The target is an Asp23/Gls24 family envelope stress response protein from Mycoplasmatota. Its binding site combines one face of a helix, a neighboring strand and the loops beside them.

Target sequence: MNWINVSYNSNQTYIVQESALLNAIELVISSAKNVIKSSVPKLEIDPDHSNLNILIEIKLKNITKEHDPYSIVKDLTFDIEESVRALIDKKPKNVQVILLDIY

Starting minibinder, 89 residues: GIKKLKRLGKKLEKKMKKVLEILEAGDEKLLKELEKEVEEFHDTFTEIALEAAKNGGKVLLTFDDSIKPKKVAGKEYDFGFKIFLIPNN

Modelled complex:
Amino acid sequence: MNWINVSYNSNQTYIVQESALLNAIELVISSAKNVIKSSVPKLEIDPDHSNLNILIEIKLKNITKEHDPYSIVKDLTFDIEESVRALIDKKPKNVQVILLDIY
Amino acid sequence: GIKKLKRLGKKLEKKMKKVLEILEAGDEKLLKELEKEVEEFHDTFTEIALEAAKNGGKVLLTFDDSIKPKKVAGKEYDFGFKIFLIPNN
Repeated sequence: MNWINVSYNSNQTYIVQESALLNAIELVISSAKNVIKSSVPKLEIDPDHSNLNILIEIKLKNITKEHDPYSIVKDLTFDIEESVRALIDKKPKNVQVILLDIY
Repeated sequence: GIKKLKRLGKKLEKKMKKVLEILEAGDEKLLKELEKEVEEFHDTFTEIALEAAKNGGKVLLTFDDSIKPKKVAGKEYDFGFKIFLIPNN
């Protein structure tokens, strides 16, 4: 199981396991009303365990003029970013979204 | 097909450049024009996503931190994404 090292102060570190990051990200995706998760999120943790890149694959449903695809994806990536920041105290290096379909 | 996706991609790029130019000017007199261009950007993106899906292609969005959010007339506009069209060969 992979992990992220998070510095609390100059001499102390705690660990965030990959499974905790996955659970947080999947909760964000499942809570988004217009989004269908198409695969398990892919986390690429850096070799030095300092940060990660995130890739998700989704489909969109029930789009409207007020809930347009660009805005939905933008809000989703922001929510994922904030969920990860709450765990590791910094922004992920990137959140990438692959949009596969719109119903 | 691929030809339509390329045309829409160029249209989207032009709309983003126009939106960013208006935002950089920061002139509240241009607010109506800004909102029209933003709406057209969203509509064009939707058209691209639908066309890509119809042809088995994909749309990839990734953060671009070089483009900062901007406020105009109390409303925040954030276009800090790069958009890639991945066609089905």

Binder strand 1 pairs with the target strand through backbone hydrogen bonds to target V97 and L99. Binder helix 2 lies across target P69, Y70 and I102, while binder strand 4 meets the target helix at Y70, K74 and T77.

All structures, and every verdict on whether binding rises, falls or holds, are computed rather than measured. Each step makes one binder mutation in the baseline, the best design so far.

## Step 1: K58I

What happens when K58I puts a branched hydrocarbon in place of a lysine on strand 1?

Result: The mutation is predicted to be harmless but brings no gain, so the baseline stays. Lysine lies against target I98 and L100, whereas isoleucine reaches only I98. Elsewhere, binder H42 gains hydrogen bonds and binder I83 leaves target Y70, so gains and losses may cancel.

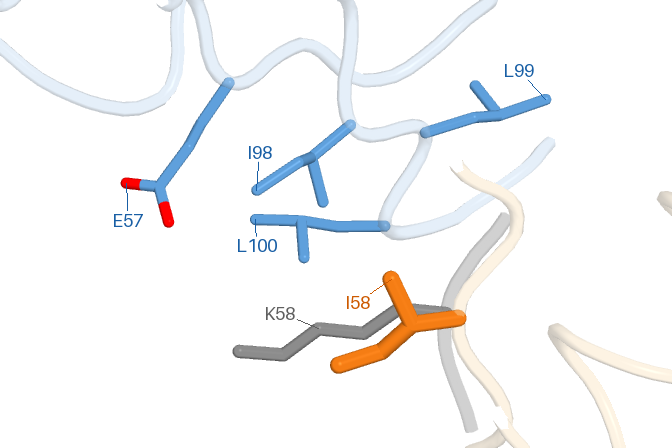
K58I, with the old side chain in gray, the new one in orange and target E57, I98, L99 and L100 in blue. In every panel, a dashed line is a polar contact in that particular model; the text follows the consensus of the predictions, so the two can differ.

## Step 2: F45W

How does a larger aromatic ring fare on helix 2, as in F45W?

Result: Predicted affinity decreases sharply, and F45 stays. Tryptophan retains target P69 and Y70 and adds V73 and L99, but binder D43, A49 and A53 all lose contacts. The bigger ring may displace the rest of its helix.

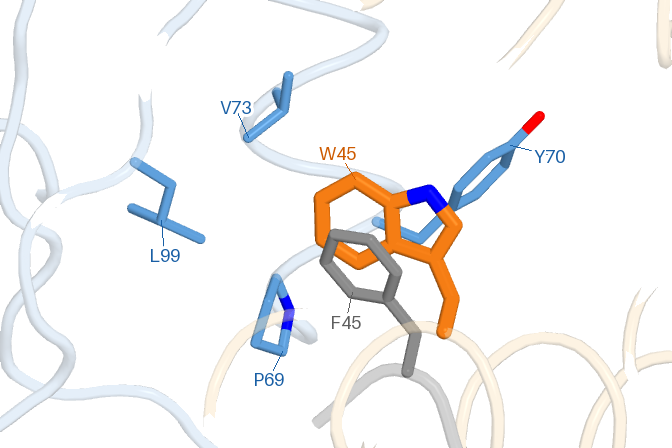
F45W beside target P69, Y70, V73 and L99.

## Step 3: D78T

What does removing a loop's negative charge with D78T do?

Result: Predicted affinity is about the same, and D78 is retained. Aspartate only grazes target Y70 and K74, while threonine rests on K74 and makes a backbone hydrogen bond to Y70. Binder F63 meanwhile loses packing against target T77, E81 and V95, perhaps offsetting the gain.

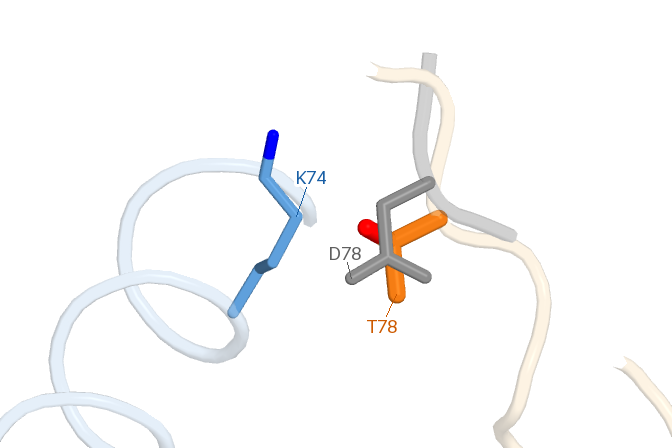
D78T next to target K74.

## Step 4: F45N

How does F45N, a small polar amide on helix 2, compare with the ring?

Result: It is strongly disfavored by the calculation and is dropped. Phenylalanine covers target P69 and Y70, but with asparagine the binder cannot be placed reliably. Taken with F45W, this suggests a need for a hydrophobic group of about phenylalanine's size.

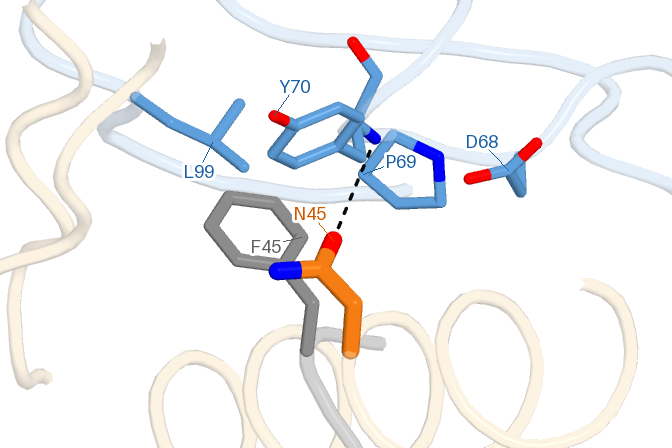
F45N with target D68, P69, Y70 and L99.

## Step 5: F81L

What follows when F81L trades a ring for an aliphatic side chain on strand 4?

Result: The design is predicted to bind much more tightly and becomes the baseline. Phenylalanine sits on target K74 and T77. Leucine nestles against Y70, V73 and K74, with a backbone hydrogen bond to Y70. Binder F45 also gains target L99, though binder D43 loses its salt bridge. The smaller, more flexible side chain probably lets the strand settle against the target helix.

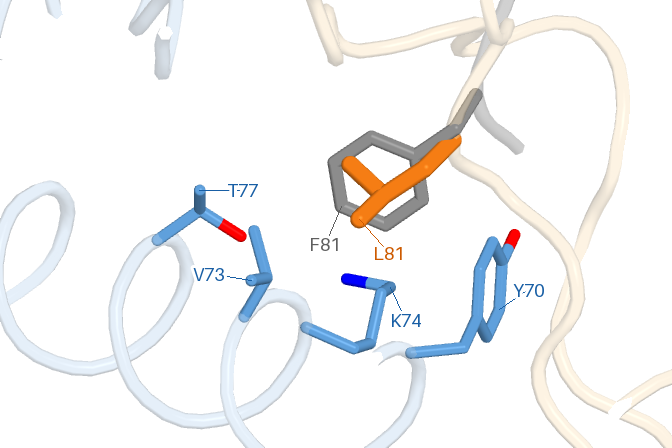
F81L among target Y70, V73, K74 and T77.

## Step 6: A49W

What is the effect of A49W, which grows a methyl group on helix 2 into a double ring?

Result: The mutation is predicted to be very harmful, so A49 remains. Alanine touches only target I102. Tryptophan also reaches target L60, I63, P69, L99 and D101 and hydrogen-bonds to the backbone of L100. These added contacts do not explain the outcome, though crowding is a possibility.

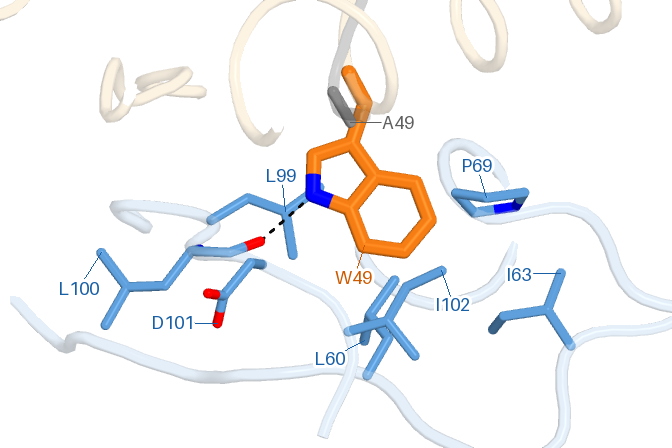
A49W with target L60, I63, P69, L99, L100, D101 and I102.

## Step 7: T46S

How does helix 2 respond to losing a methyl group through T46S?

Result: Predicted affinity decreases, and the baseline keeps T46. Threonine presses against target P69, while serine merely brushes P69 and I102. The methyl likely supplies useful nonpolar contact, which a salt bridge gained between binder E39 and target K65 does not seem to replace.

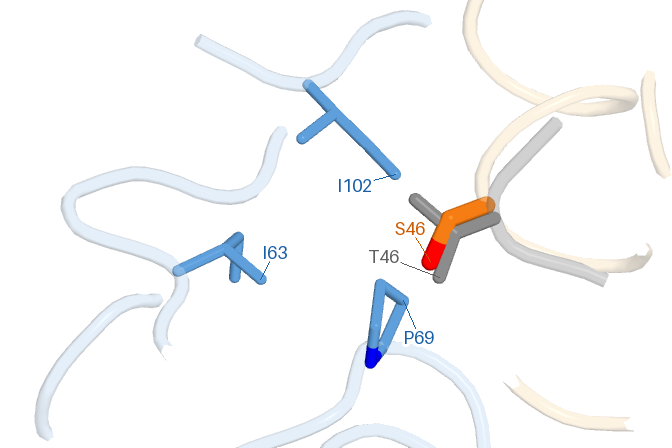
T46S near target I63, P69 and I102.

## Step 8: L81T

What does a shorter, polar side chain do on strand 4, as in L81T?

Result: The change is computed to be highly unfavorable and is set aside. Threonine touches and hydrogen-bonds to target Y70 but gives up leucine's packing against V73 and K74. It is probably too short and too polar to cover that patch.

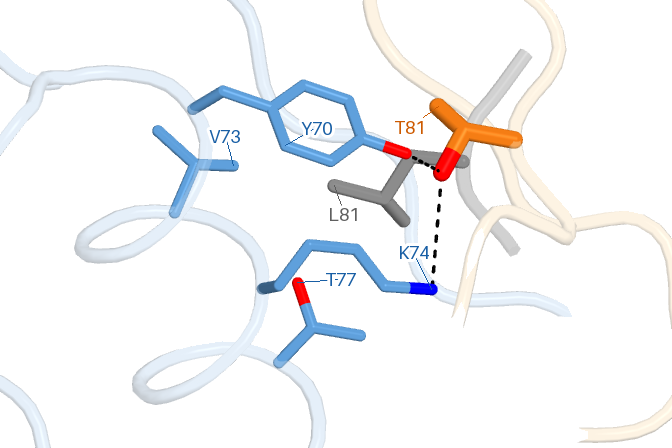
L81T beside target Y70, V73, K74 and T77.

## Step 9: F41M

How does F41M fare, replacing a rigid ring on helix 2 with a flexible chain?

Result: This variant is predicted to bind far more weakly, so F41 stays. Both residues contact target Y70, but with methionine, binder F45, L61 and F63 lose target L99, Y70 and E81, respectively. The ring may both suit the flat tyrosine and brace the surrounding interface.

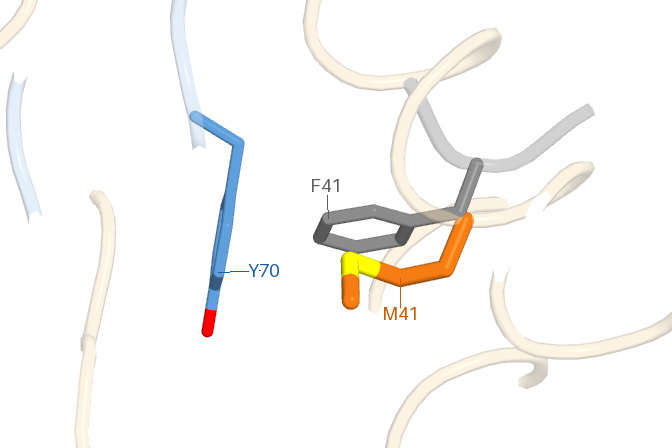
F41M next to target Y70.

## Step 10: A53F

What happens when A53F adds an aromatic ring to helix 2?

Result: The mutation is predicted to be helpful and joins F81L in the baseline. Alanine meets only target D101, whereas phenylalanine spreads over L99, L100, D101 and I102. Burying this largely nonpolar stretch plausibly outweighs the lost contact between binder A49 and target I102.

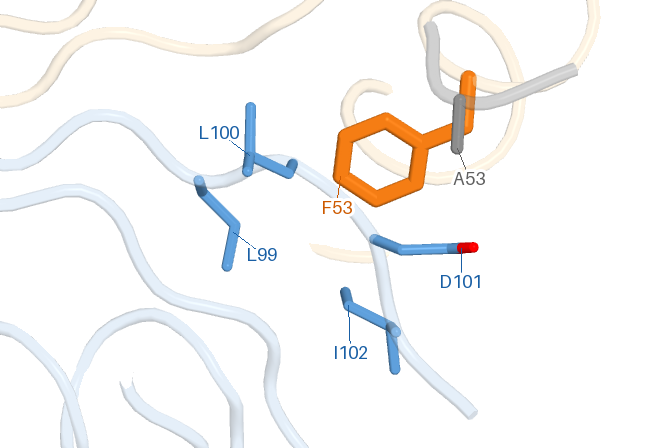
A53F against target L99, L100, D101 and I102.

## Step 11: H42F

What comes of H42F, a swap from a polar to a nonpolar ring on helix 2?

Result: The swap is computed to be neutral, and H42 stays. Phenylalanine keeps the packing against target D68 and Y70 without histidine's hydrogen bonds to D68 and S71. Ring packing thus seems to matter more here than those bonds.

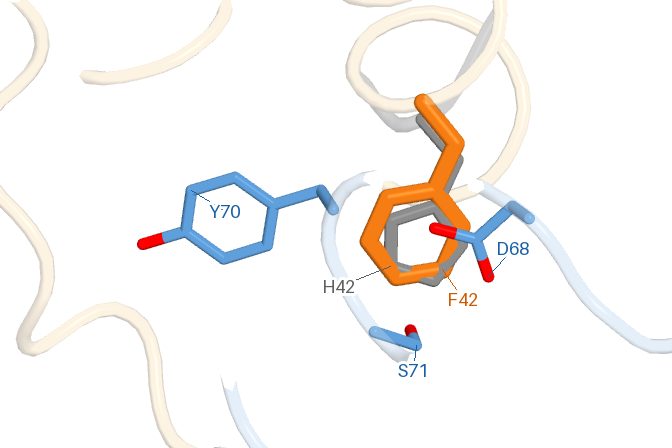
H42F with target D68, Y70 and S71.

## Step 12: F53Y

What does adding a hydroxyl to the helix 2 ring with F53Y do?

Result: Predicted affinity decreases greatly, and F53 is retained. Tyrosine covers the same target residues, L99 through I102, and adds a hydrogen bond to the L99 backbone. The contacts alone do not account for the drop, but stripping water from the hydroxyl may cost more than the bond returns.

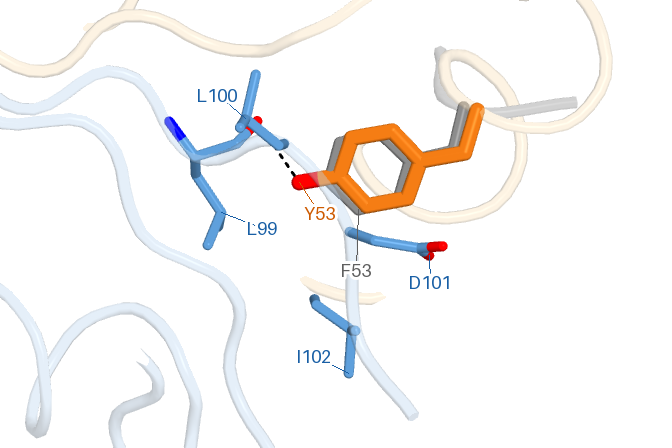
F53Y beside target L99, L100, D101 and I102.

## Step 13: F53L

How does an aliphatic side chain compare at the same position, as in F53L?

Result: The calculation strongly disfavors it, leaving the baseline unchanged. Leucine still touches target L99 through I102, but binder F45, L61 and F63 lose packing against target L99, Y70 and N94, respectively. A broad, wholly nonpolar ring may seat the binder better than either leucine or tyrosine.

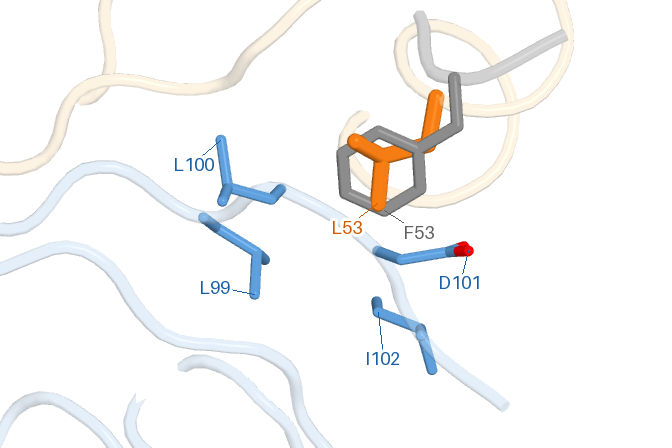
F53L near target L99, L100, D101 and I102.

## Step 14: L81V

What is the effect of L81V, which shortens the strand 4 side chain but keeps it nonpolar?

Result: The design is predicted to bind more weakly, so L81 stays. Valine keeps packing against target Y70 but loses V73, K74 and the backbone hydrogen bond. Binder F63 picks up target V73 and K74 while giving up packing against E81 and N94. As with threonine, insufficient reach is a likely cause.

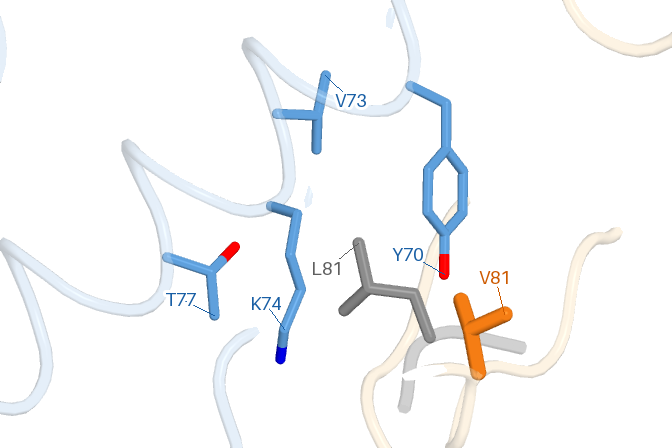
L81V with target Y70, V73, K74 and T77.

## Step 15: M16A

What follows when M16A trims a side chain on helix 1?

Result: The mutation is predicted to be harmful and is not kept. Methionine only skims target Y70, and alanine makes no lasting target contact. Binder F45 loses target L99, which suggests that M16 supports the interface from behind.

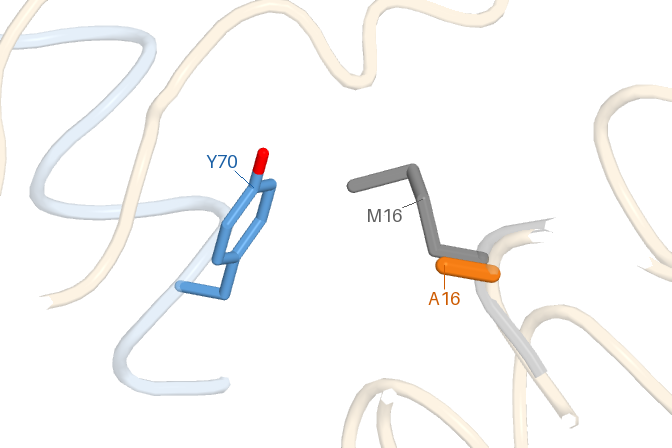
M16A and target Y70.

## Step 16: L60H

How does a polar ring fare on strand 1, as in L60H?

Result: It is computed to be very unfavorable, and binder L60 remains. Leucine lightly touches target Q96, V97 and I98, while histidine packs against Q96 and hydrogen-bonds to it. However, binder F63 loses its backbone hydrogen bond to target N94, and binder F45 and L61 lose packing. Histidine may disturb how the strand lies.

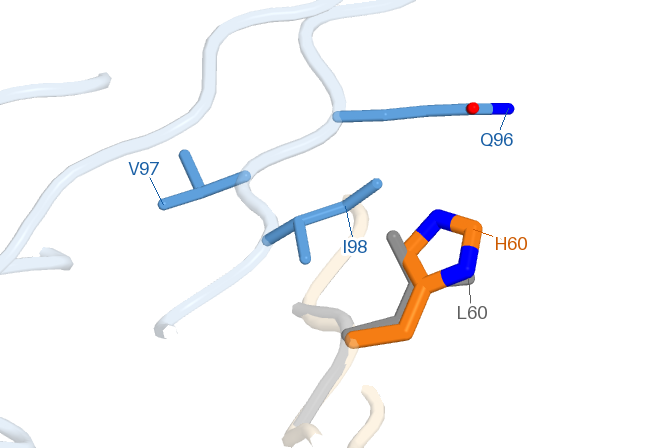
L60H alongside target Q96, V97 and I98.

## Step 17: D78S

What does D78S do by making this loop residue small and uncharged?

Result: Predicted affinity decreases, so D78 stays. In this baseline aspartate rests against target K74, whose charge complements it, whereas serine hardly reaches K74 or Y70. Threonine, harmless in an earlier baseline, did pack against K74, so lost contact may matter more than lost charge.

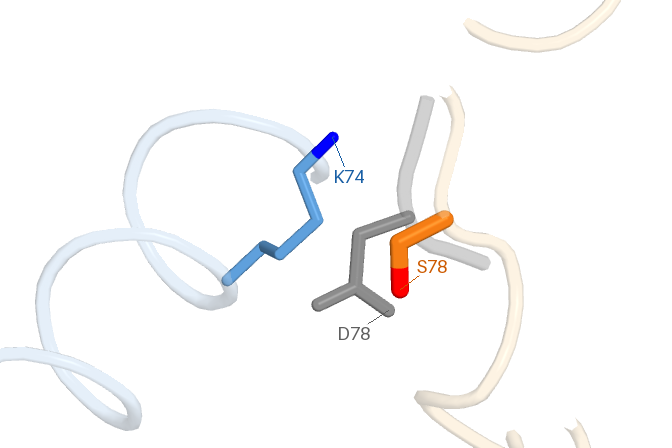
D78S beside target K74.

## Step 18: F63P

What happens when F63P puts proline in place of an aromatic residue on strand 1?

Result: The mutation is favored by the calculation and enters the baseline. Proline keeps target T77, E81 and V95 but loses both the packing and the backbone hydrogen bond with N94. Binder L60 gains target Q96, and binder G80 forms a backbone hydrogen bond to target K74. Proline may fix the backbone in a suitable shape, even though binder D65 comes near the like-charged target E81.

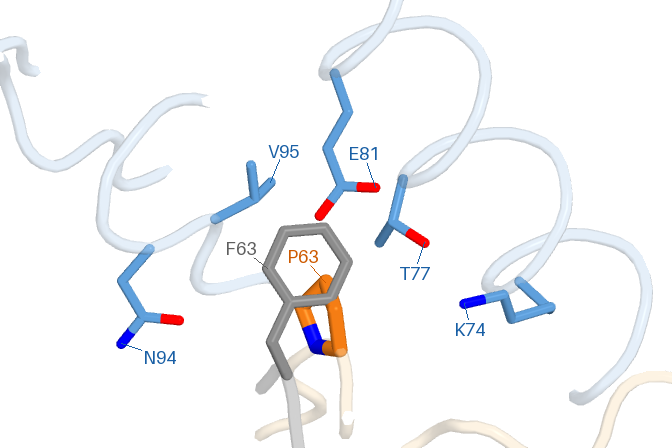
F63P among target K74, T77, E81, N94 and V95.

## Step 19: L81V

How does L81V on strand 4 fare with binder P63 in place?

Result: It is again computed to be unfavorable, and L81 is kept. Valine retains only its packing against target Y70, losing V73, K74 and the backbone hydrogen bond, and binder P63 leaves target T77. Leucine's reach appears to matter in both settings.

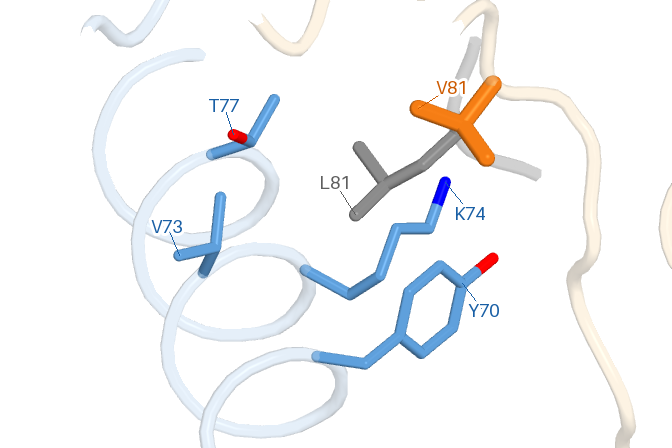
L81V near target Y70, V73, K74 and T77.

## The final design

The best design overall carries A53F, F63P and F81L, and is predicted to bind much more tightly than the start.

Final sequence: GIKKLKRLGKKLEKKMKKVLEILEAGDEKLLKELEKEVEEFHDTFTEIALEAFKNGGKVLLTPDDSIKPKKVAGKEYDFGLKIFLIPNN

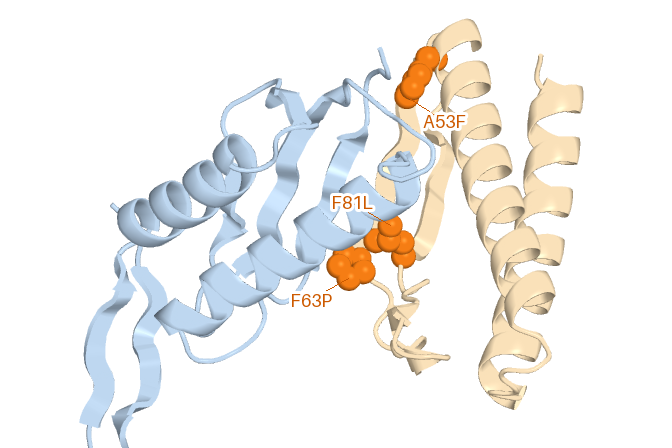
The whole final complex, with the target in pale blue, the binder in pale orange and the side chains changed by A53F, F63P and F81L as orange spheres.

## What this target wants

The predictions favor closely fitted nonpolar side chains around target Y70. These are phenylalanines at binder positions 41 and 45, and a leucine at 81 that also reaches target V73 and K74. Binder T46 is preferred to serine against target P69, and binder M16 seems to lend support from behind. Over target L99 through I102, the calculation prefers phenylalanine at binder position 53.

In the modelled complex, binder V59 and L61 pair with the target strand through their backbones, and proline is favored at binder position 63 against target T77, E81 and V95. Binder E39 and D43 form salt bridges with target K65, as binder D65 does with target K91 and binder D78 with target K74. Binder positions 42 and 58 tolerate the one substitution tried at each.

The predictions argue against tryptophan at binder positions 45 and 49, methionine at 41, leucine at 53, smaller side chains at 16, 46 and 81, and serine at 78. They also disfavor the polar replacements tried at 45, 53, 60 and 81, even where these form a hydrogen bond. On this surface, predicted affinity appears to depend more on how well a side chain fits than on how much it touches.